The target is dihydrofolate reductase from a Bacteroidales bacterium.

Target sequence: MIINNLAMIVAIAKNGAIGRKNELLWHIPEDLKYFKETTSGHPVIMGWNTWLSLPKKPLPNRTNIIISYENQCLEGCIVFNNIKDCLEYVKTQDTTCFIMGGASIYKQLIDYTNRLYITWIDEACYDADVFFPIEKIEEFSLVSTKNMYSEKTKLMLSFNIYER

Starting binder: MDEEEMKKIVEKVLELFIKMYENGDDYKEELEEYLKKHGINPDILFKLFKRFKKGELTKEEFEEKIEQFIERAFLLN

A model of the two together, with the target as the first chain:
């Protein structure tokens, strides 16, 4: 069942790559600013490994929701140890909740997701070992696109929004 | 949270990591307290330092990755 206020936000390389374990895949300031602007004032949902990797914890001006199999208690955050309870919480919210990763969380939640905020990076990452389920994007319709050239990185970016 | 504050933090963090590289872990506690003071997650930075010590990263690559991580903290804030 699709949840009307559940979204994903993700930057994806040409070949579907979103990460390489234990390191940053790209540093693209324009995408980081887009992420902040899009998610500020909204709940953000992430897995435990994504939480551990944040440069500052918690992300300010956003309700931080962490899904962790192990029982965790984090001050200032909401923690669920299963997806069902997280989704029930999302349904009670009057605003969009953004899934921000990682790959396991994207794969588990995409069938419930109404909207995808995808930054396409015009570069392939062939040594990546973490991927977004890009075949699922076919189930959505493109409703917005904005192209941009990142002067700092020399990369073309497309900020796309998909809905179903 | 301006660019000048970010540059000062990057500069101090790099200074302390280079001192640790040259002189051993005598500066580790100082660096950890500095990162905590500024709310910056130390775990990824110390993993990068391990890679630098192992020769997996050049000094330039290490310094760039440190700067980018701290910049992410400011941009996502």
């Amino acid at each position: 069942m699709i949840i009307n206020n559940l979204a994903m936000i993700v930057a994806i390389a040409k070949n579907g790559a979103i990460g390489r374990k234990n390191e940053l895949l790209w540093h693209i300031p324009e995408d980081l600013k887009y992420f902040k602007e899009t998610t500020s004032g909204h709940p953000v949902i992430m897995g435990w490994n994504t939480w551990l990797s944040l440069p500052k914890k918690p992300l300010p001006n956003r309700t931080n929701i962490i899904i962790s199999y192990e029982n965790q208690c984090l001050e200032g955050c909401i923690v669920f140890n299963n997806i069902k309870d997280c989704l029930e919480y999302v349904k009670t919210q009057d605003t969009t909740c953004f899934i921000m990763g990682g790959a396991s969380i994207y794969k588990q939640l995409i069938d419930y997701t109404n909207r995808l905020y995808i930054t396409w990076i015009d570069e392939a990452c062939y040594d990546a070992d973490v991927f977004f389920p890009i075949e699922k994007i076919e189930e959505f319709s493109l409703v917005s696109t904005k192209n941009m050239y990142s002067e700092k990185t020399k990369l073309m970016l497309s900020f796309n929004i998909y809905e179903r | 949270m301006d660019e000048e504050e970010m540059k000062k933090i990057v500069e101090k963090v790099l200074e302390l990591f280079i001192k640790m590289y040259e002189n051993g872990d005598d500066y580790k506690e100082e660096l950890e307290e500095y990162l905590k003071k500024h709310g910056i997650n130390p775990d990824i930075l110390f993993k990068l330092f391990k890679r630098f010590k192992k020769g997996e990263l050049t000094k330039e690559e290490f310094e760039e990755k440190i700067e980018q991580f701290i910049e992410r903290a400011f941009l996502l804030n």

Every structure and outcome we discuss is computed, not measured.

## Design 1

We begin with N41H and F69T. Both original residues touch the target's P55, and N41 also hydrogen-bonds to the backbone of its L52 and L54. What the pair produces is weaker predicted binding, so we keep the starting binder. H41 reaches the target's K57 but loses the L52 and L54 bonds, perhaps because its ring cannot stand in for a compact amide. T69 still touches P55.

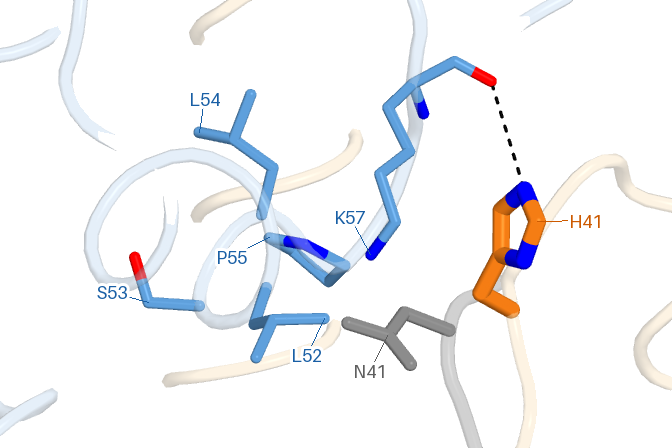
N41H near the target's L52, L54 and P55, with the old side chain gray, the new orange and target residues blue. These views use one predicted model apiece and draw its polar contacts as dashes; the text follows the consensus of the predictions, so the two can differ.

## Design 2

I44V, in helix 3, and Q68N, in helix 4, shorten residues touching the target's S53 and H27, respectively. Given both, the binder is predicted to bind better, and this becomes the working design. Each residue keeps its partner, so the contacts do not explain the gain.

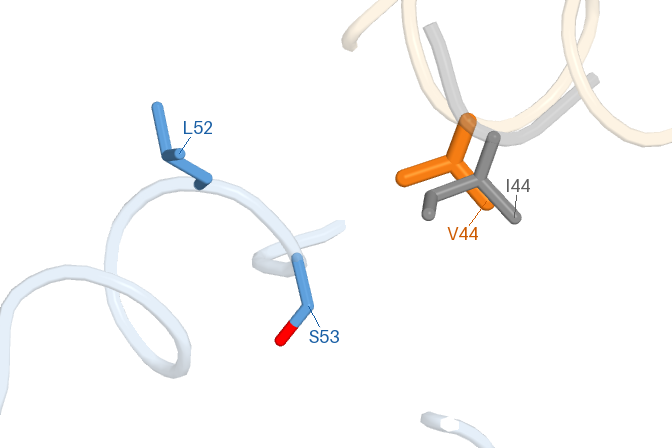
I44V beside the target's L52 and S53.

## Design 3

Next come G39E, L75Q and L76I. Loop residue G39 grazes the target's P55 and K56. In helix 4, L75 meets the target's P29, L32 and K33, and L76 its L32, F35, P55 and L59. Predicted binding comes out far looser. E39 touches K56, Q75 loses K33, and I76 keeps its partners. A polar amide may suit the greasy patch at 75 poorly.

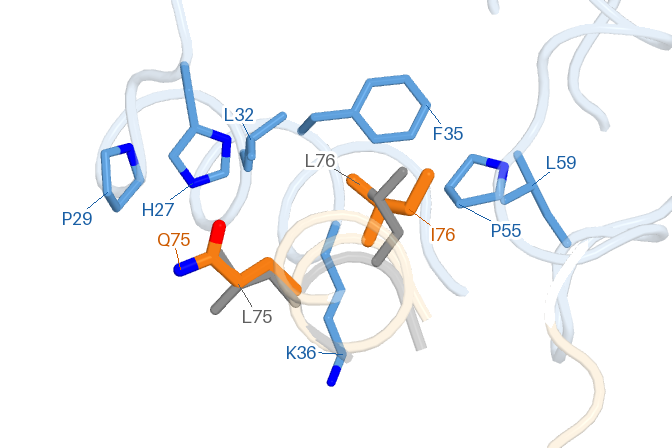
L76I and L75Q by the target's P29, L32 and F35.

## Design 4

Now we take R72S, A73E and N77I. R72 lies against the target's L24, L32 and P55, A73 against its P55 and K56, and the terminal N77 against its P60. This variant is a much weaker binder in the prediction. E73 keeps its partners and I77 adds K56, but S72 hardly reaches the target, suggesting that arginine's length matters.

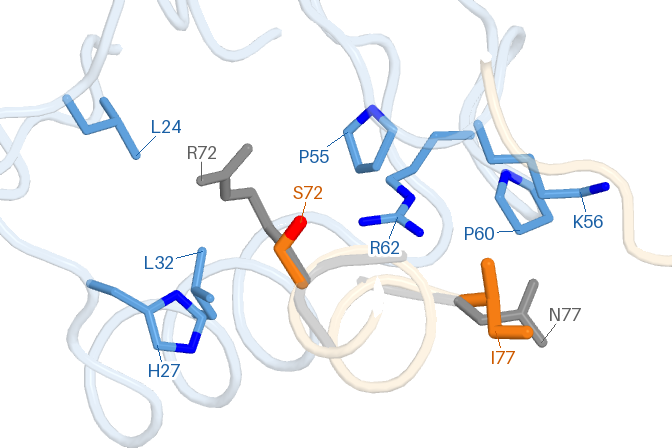
N77I and R72S near the target's L32, P55 and P60.

## Design 5

Here the replacements are N68R, E71R and L76A. N68 and E71 touch the target's H27, E71 with a hydrogen bond, while L76 fills the patch around its F35. Together they make the modelled binding far inferior. The binder cannot be placed reliably, so we can only suspect the charge reversal or the lost hydrophobic bulk.

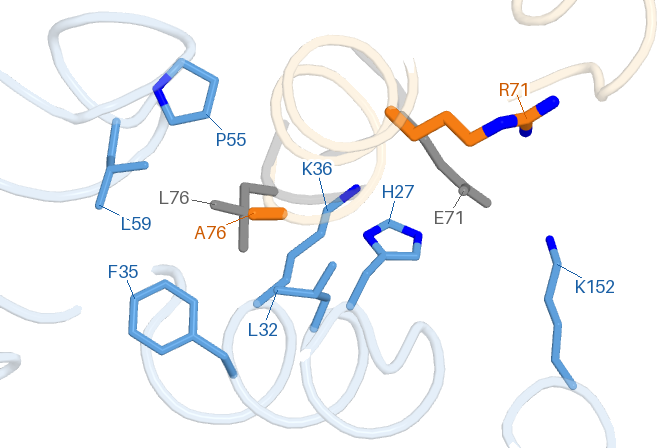
L76A and E71R with the target's H27, F35 and K152.

## Design 6

Consider L48P, K65W and R72Q. L48 brushes the target's E23, K65 forms a salt bridge with it, and R72 covers the target's L24, L32 and P55. The combination is expected to be very detrimental to binding. Neither P48 nor W65 holds a lasting contact, and Q72 loses L24. Two positive charges disappear, and proline may also distort helix 3.

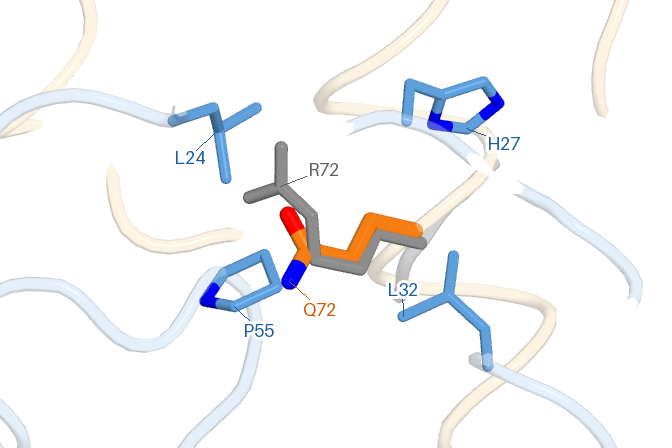
R72Q near the target's L24, L32 and P55.

## Design 7

N68L, A73M and L76F put larger nonpolar groups where the binder meets the target's H27, P55 and F35, respectively. The result is much weaker predicted binding. L68 and M73 keep their partners, while F76 trades P55 for the target's M100. The ring may fit this patch less well than leucine.

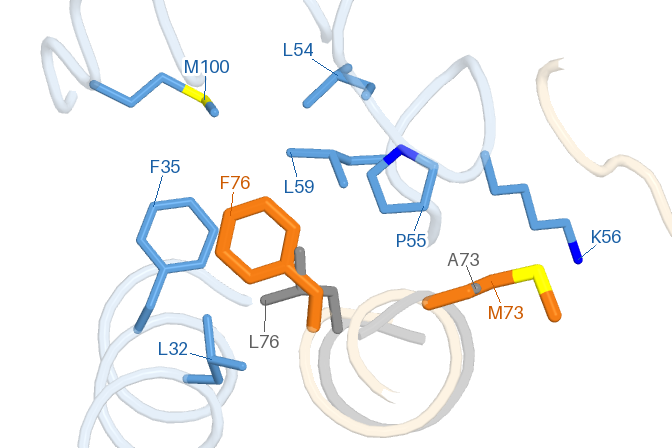
L76F and A73M among the target's F35, P55 and M100.

## Design 8

We turn to G39W, N41D and R72I. G39 skims the target's P55 and K56, N41 bonds to its L52 and L54 backbone, and R72 reaches its L24. With these, the binder is expected to bind far worse. W39 still only skims, and I72 swaps L24 for H27. D41 gains a salt bridge to the target's K57 but loses the L52 and L54 bonds, plausibly because aspartate lacks asparagine's donor group.

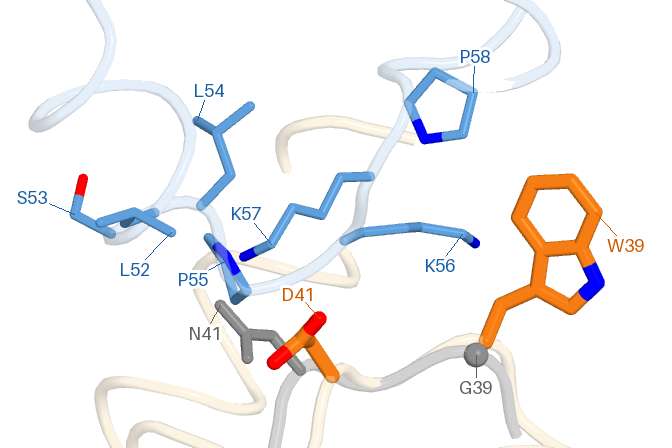
N41D and G39W along the target's L52 to P58.

## Design 9

Of D2T, P42Q and N77Q, only the last alters a residue in steady contact, with the target's P60. Computed binding comes out tighter, and this is now the working design. Q77 gives up P60 and bonds through its backbone to the target's K36, as N77 did at the start. T2 and Q42 make no lasting contact, leaving the cause uncertain.

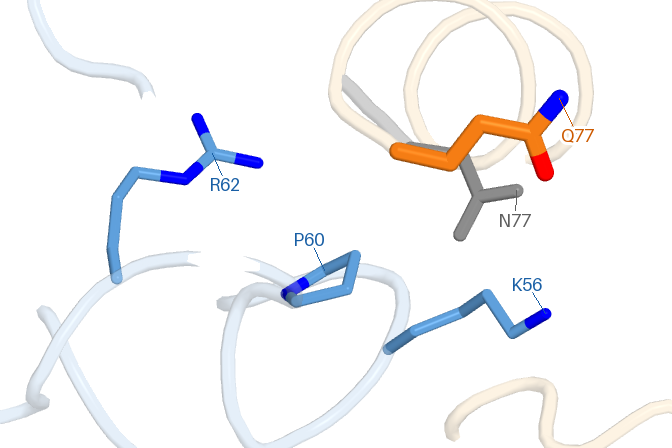
N77Q near the target's K56, P60 and R62.

## Design 10

K65R changes a salt-bridge partner of the target's E23, and A73M a residue against its P55 and K56. This variant is predicted to bind about as well as the working design, which stays. Arginine preserves the charge and the bridge, and methionine finds no new partner.

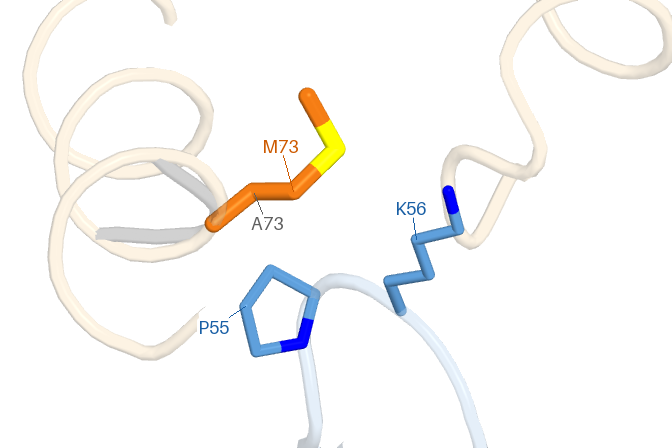
A73M beside the target's P55 and K56.

## Design 11

A73M returns with H38Y and E63K. H38's backbone bonds to the target's K56, which A73 also touches, while E63 has no stable partner. These leave modelled binding on par with the working design. M73 keeps its contacts and Y38 only brushes K56, so that bond appears dispensable.

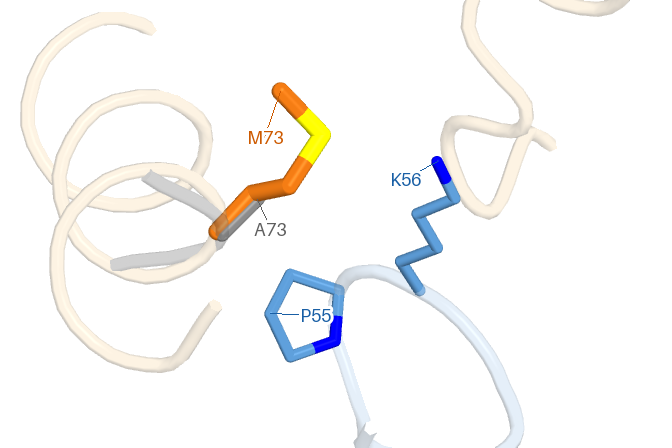
A73M with the target's P55 and K56.

## Design 12

Now A73M accompanies R72K, changing neighbors that both rest on the target's P55. The pair is expected to be neutral for binding. K72 retains the target's L24, L32 and P55, probably because lysine, like arginine, offers a long hydrocarbon stem with a positive tip.

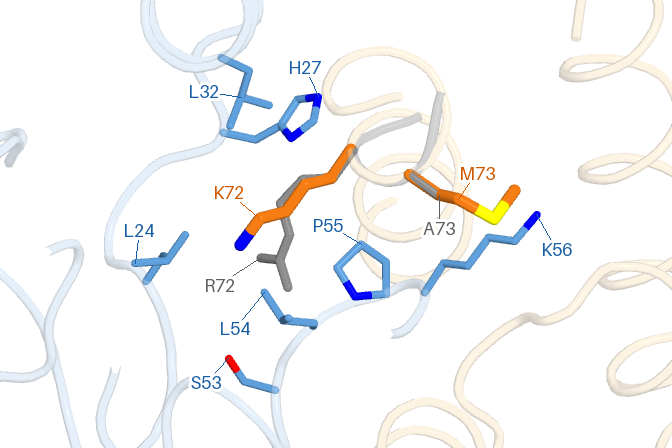
R72K and A73M near the target's L24, L32 and P55.

## Design 13

E22K changes a helix 1 residue without steady target contact, and R72K again alters the partner of the target's L24, L32 and P55. They produce essentially unaltered predicted binding. K22 stays uninvolved and K72 loses L24, so that contact alone seems inessential.

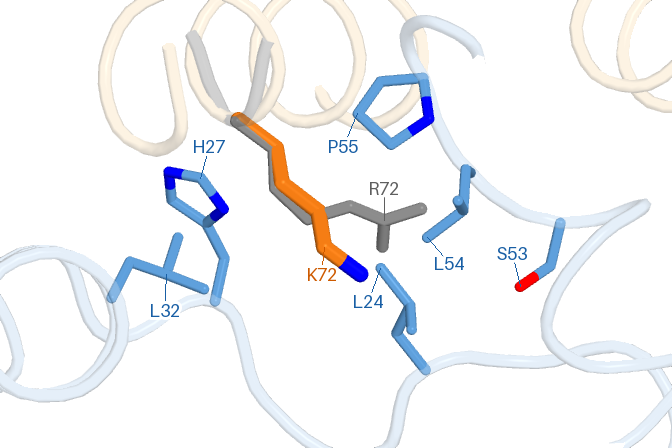
R72K facing the target's L24, L32 and P55.

## Design 14

Next are N41D, L75I and L76E. N41 bonds to the target's L52 and L54 backbone, and both leucines touch its L32. Given these, the binder is predicted to bind worse. D41 again exchanges those bonds for a salt bridge to K57, and I75 keeps its partners. E76 retains F35 but loses L32 and L59, as a charge on a nonpolar patch might.

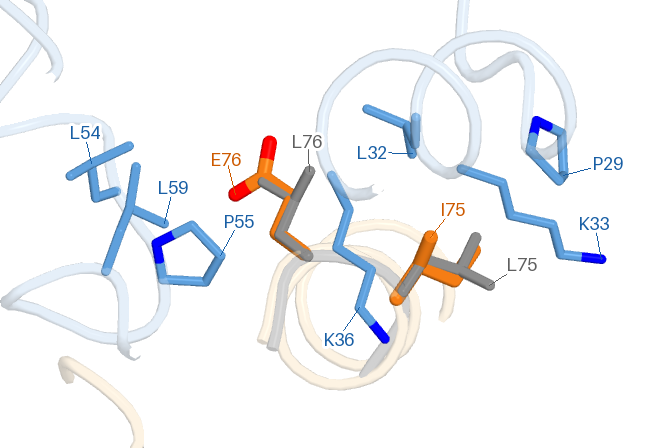
L76E and L75I near the target's P29, L32 and L59.

## Design 15

F69H, R72I and L76F all fall in helix 4, where F69 touches the target's L54 and P55, and R72 and L76 share its L32. Computed binding comes out much looser. H69 loses L54, I72 trades L24 for H27, and F76 keeps its partners. The binder's unchanged L75 loses P29 and K33, hinting that the helix sits differently.

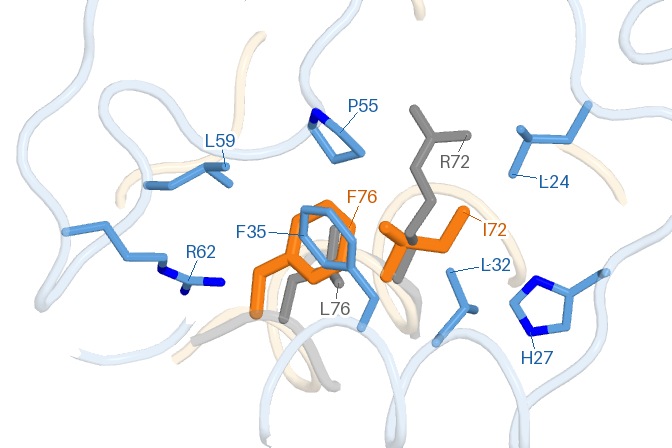
L76F and R72I by the target's L24, L32 and F35.

## Design 16

G39A and I40L alter loop residues that graze the target's P55 and K56. The variant is a roughly equivalent binder in the prediction. L40 now rests on K56 while A39 remains peripheral, so this edge seems to tolerate modest changes.

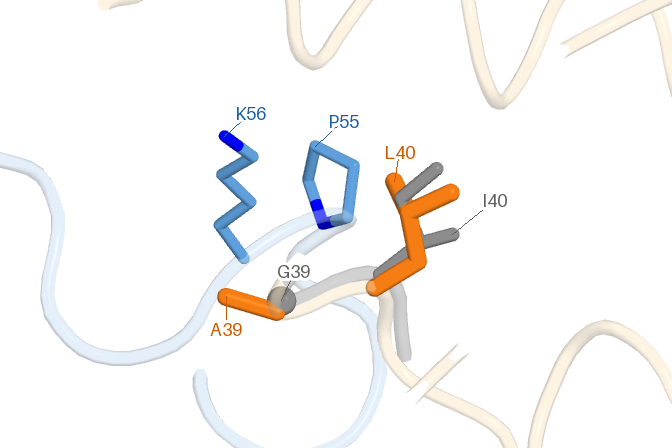
I40L and G39A beside the target's P55 and K56.

## Design 17

N23E and E61Q change binder residues without stable partners, alongside R72K over the target's L24, L32 and P55. These leave predicted binding level with the working design. The first two still make no steady contact, and K72 keeps L32 and P55, apparently enough for lysine.

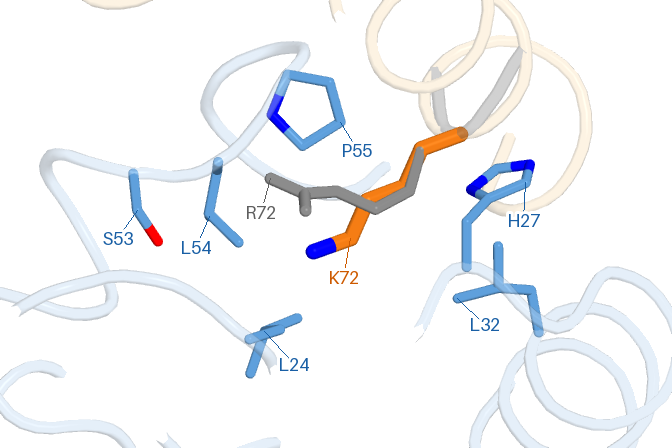
R72K near the target's L24, L32 and P55.

## Design 18

R72Y and L75Q replace two partners of the target's L32, with L75 also touching its P29 and K33. The pair is predicted to be strongly detrimental to binding. Y72 keeps arginine's contacts, but Q75 loses K33 and the binder's L76 loses L32. The missing charge at 72 or the added polarity at 75 could be responsible.

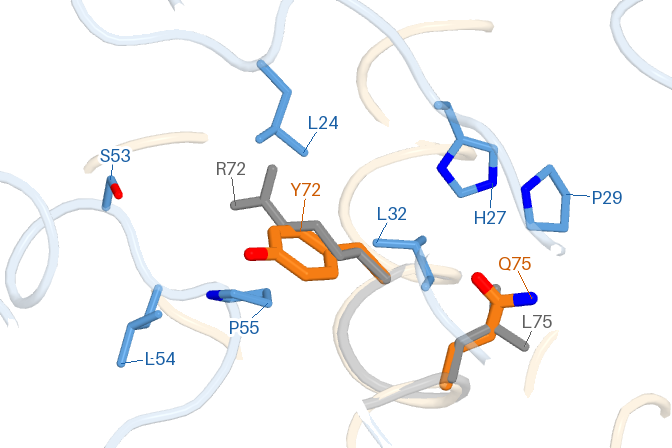
R72Y and L75Q around the target's P29, L32 and P55.

## What this target wants

The best binder overall in the predictions is design 9, carrying I44V and Q68N along with D2T, P42Q and N77Q. Its interface is modelled with confidence.

Final sequence: MTEEEMKKIVEKVLELFIKMYENGDDYKEELEEYLKKHGINQDVLFKLFKRFKKGELTKEEFEEKIENFIERAFLLQ

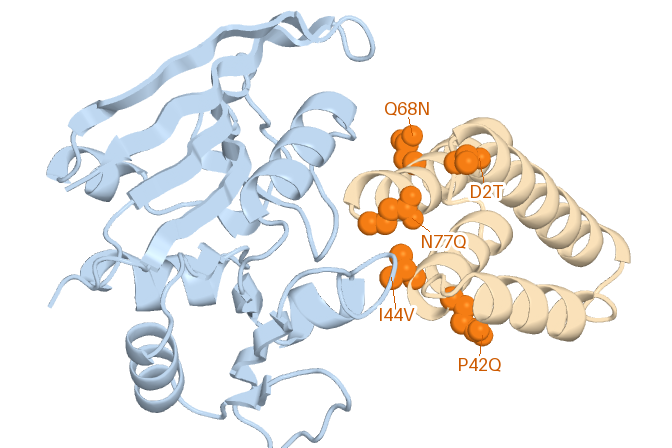
The whole final complex, with the target pale blue, the binder pale orange and side chains that differ from the start as orange spheres.

Because the replacements come in groups, our lessons for single positions are inferences. The predictions favor leucines at binder positions 75 and 76, covering the target's P29, L32, F35 and L59. They favor a long, positive residue at 72, arginine or lysine, across the target's L32 and P55, and asparagine at 41 to bond to its backbone.

Around that core, the favored binder keeps F69 on the target's L54 and P55, V44 on its S53, N68 and E71 at its H27, and positive residues at 51 and 65 facing its E23. Position 73 accepts alanine or methionine.

The predictions argue against uncharged residues at 72, glutamine at 75, histidine or aspartate at 41, and giving up leucine at 76, even for another hydrophobic residue.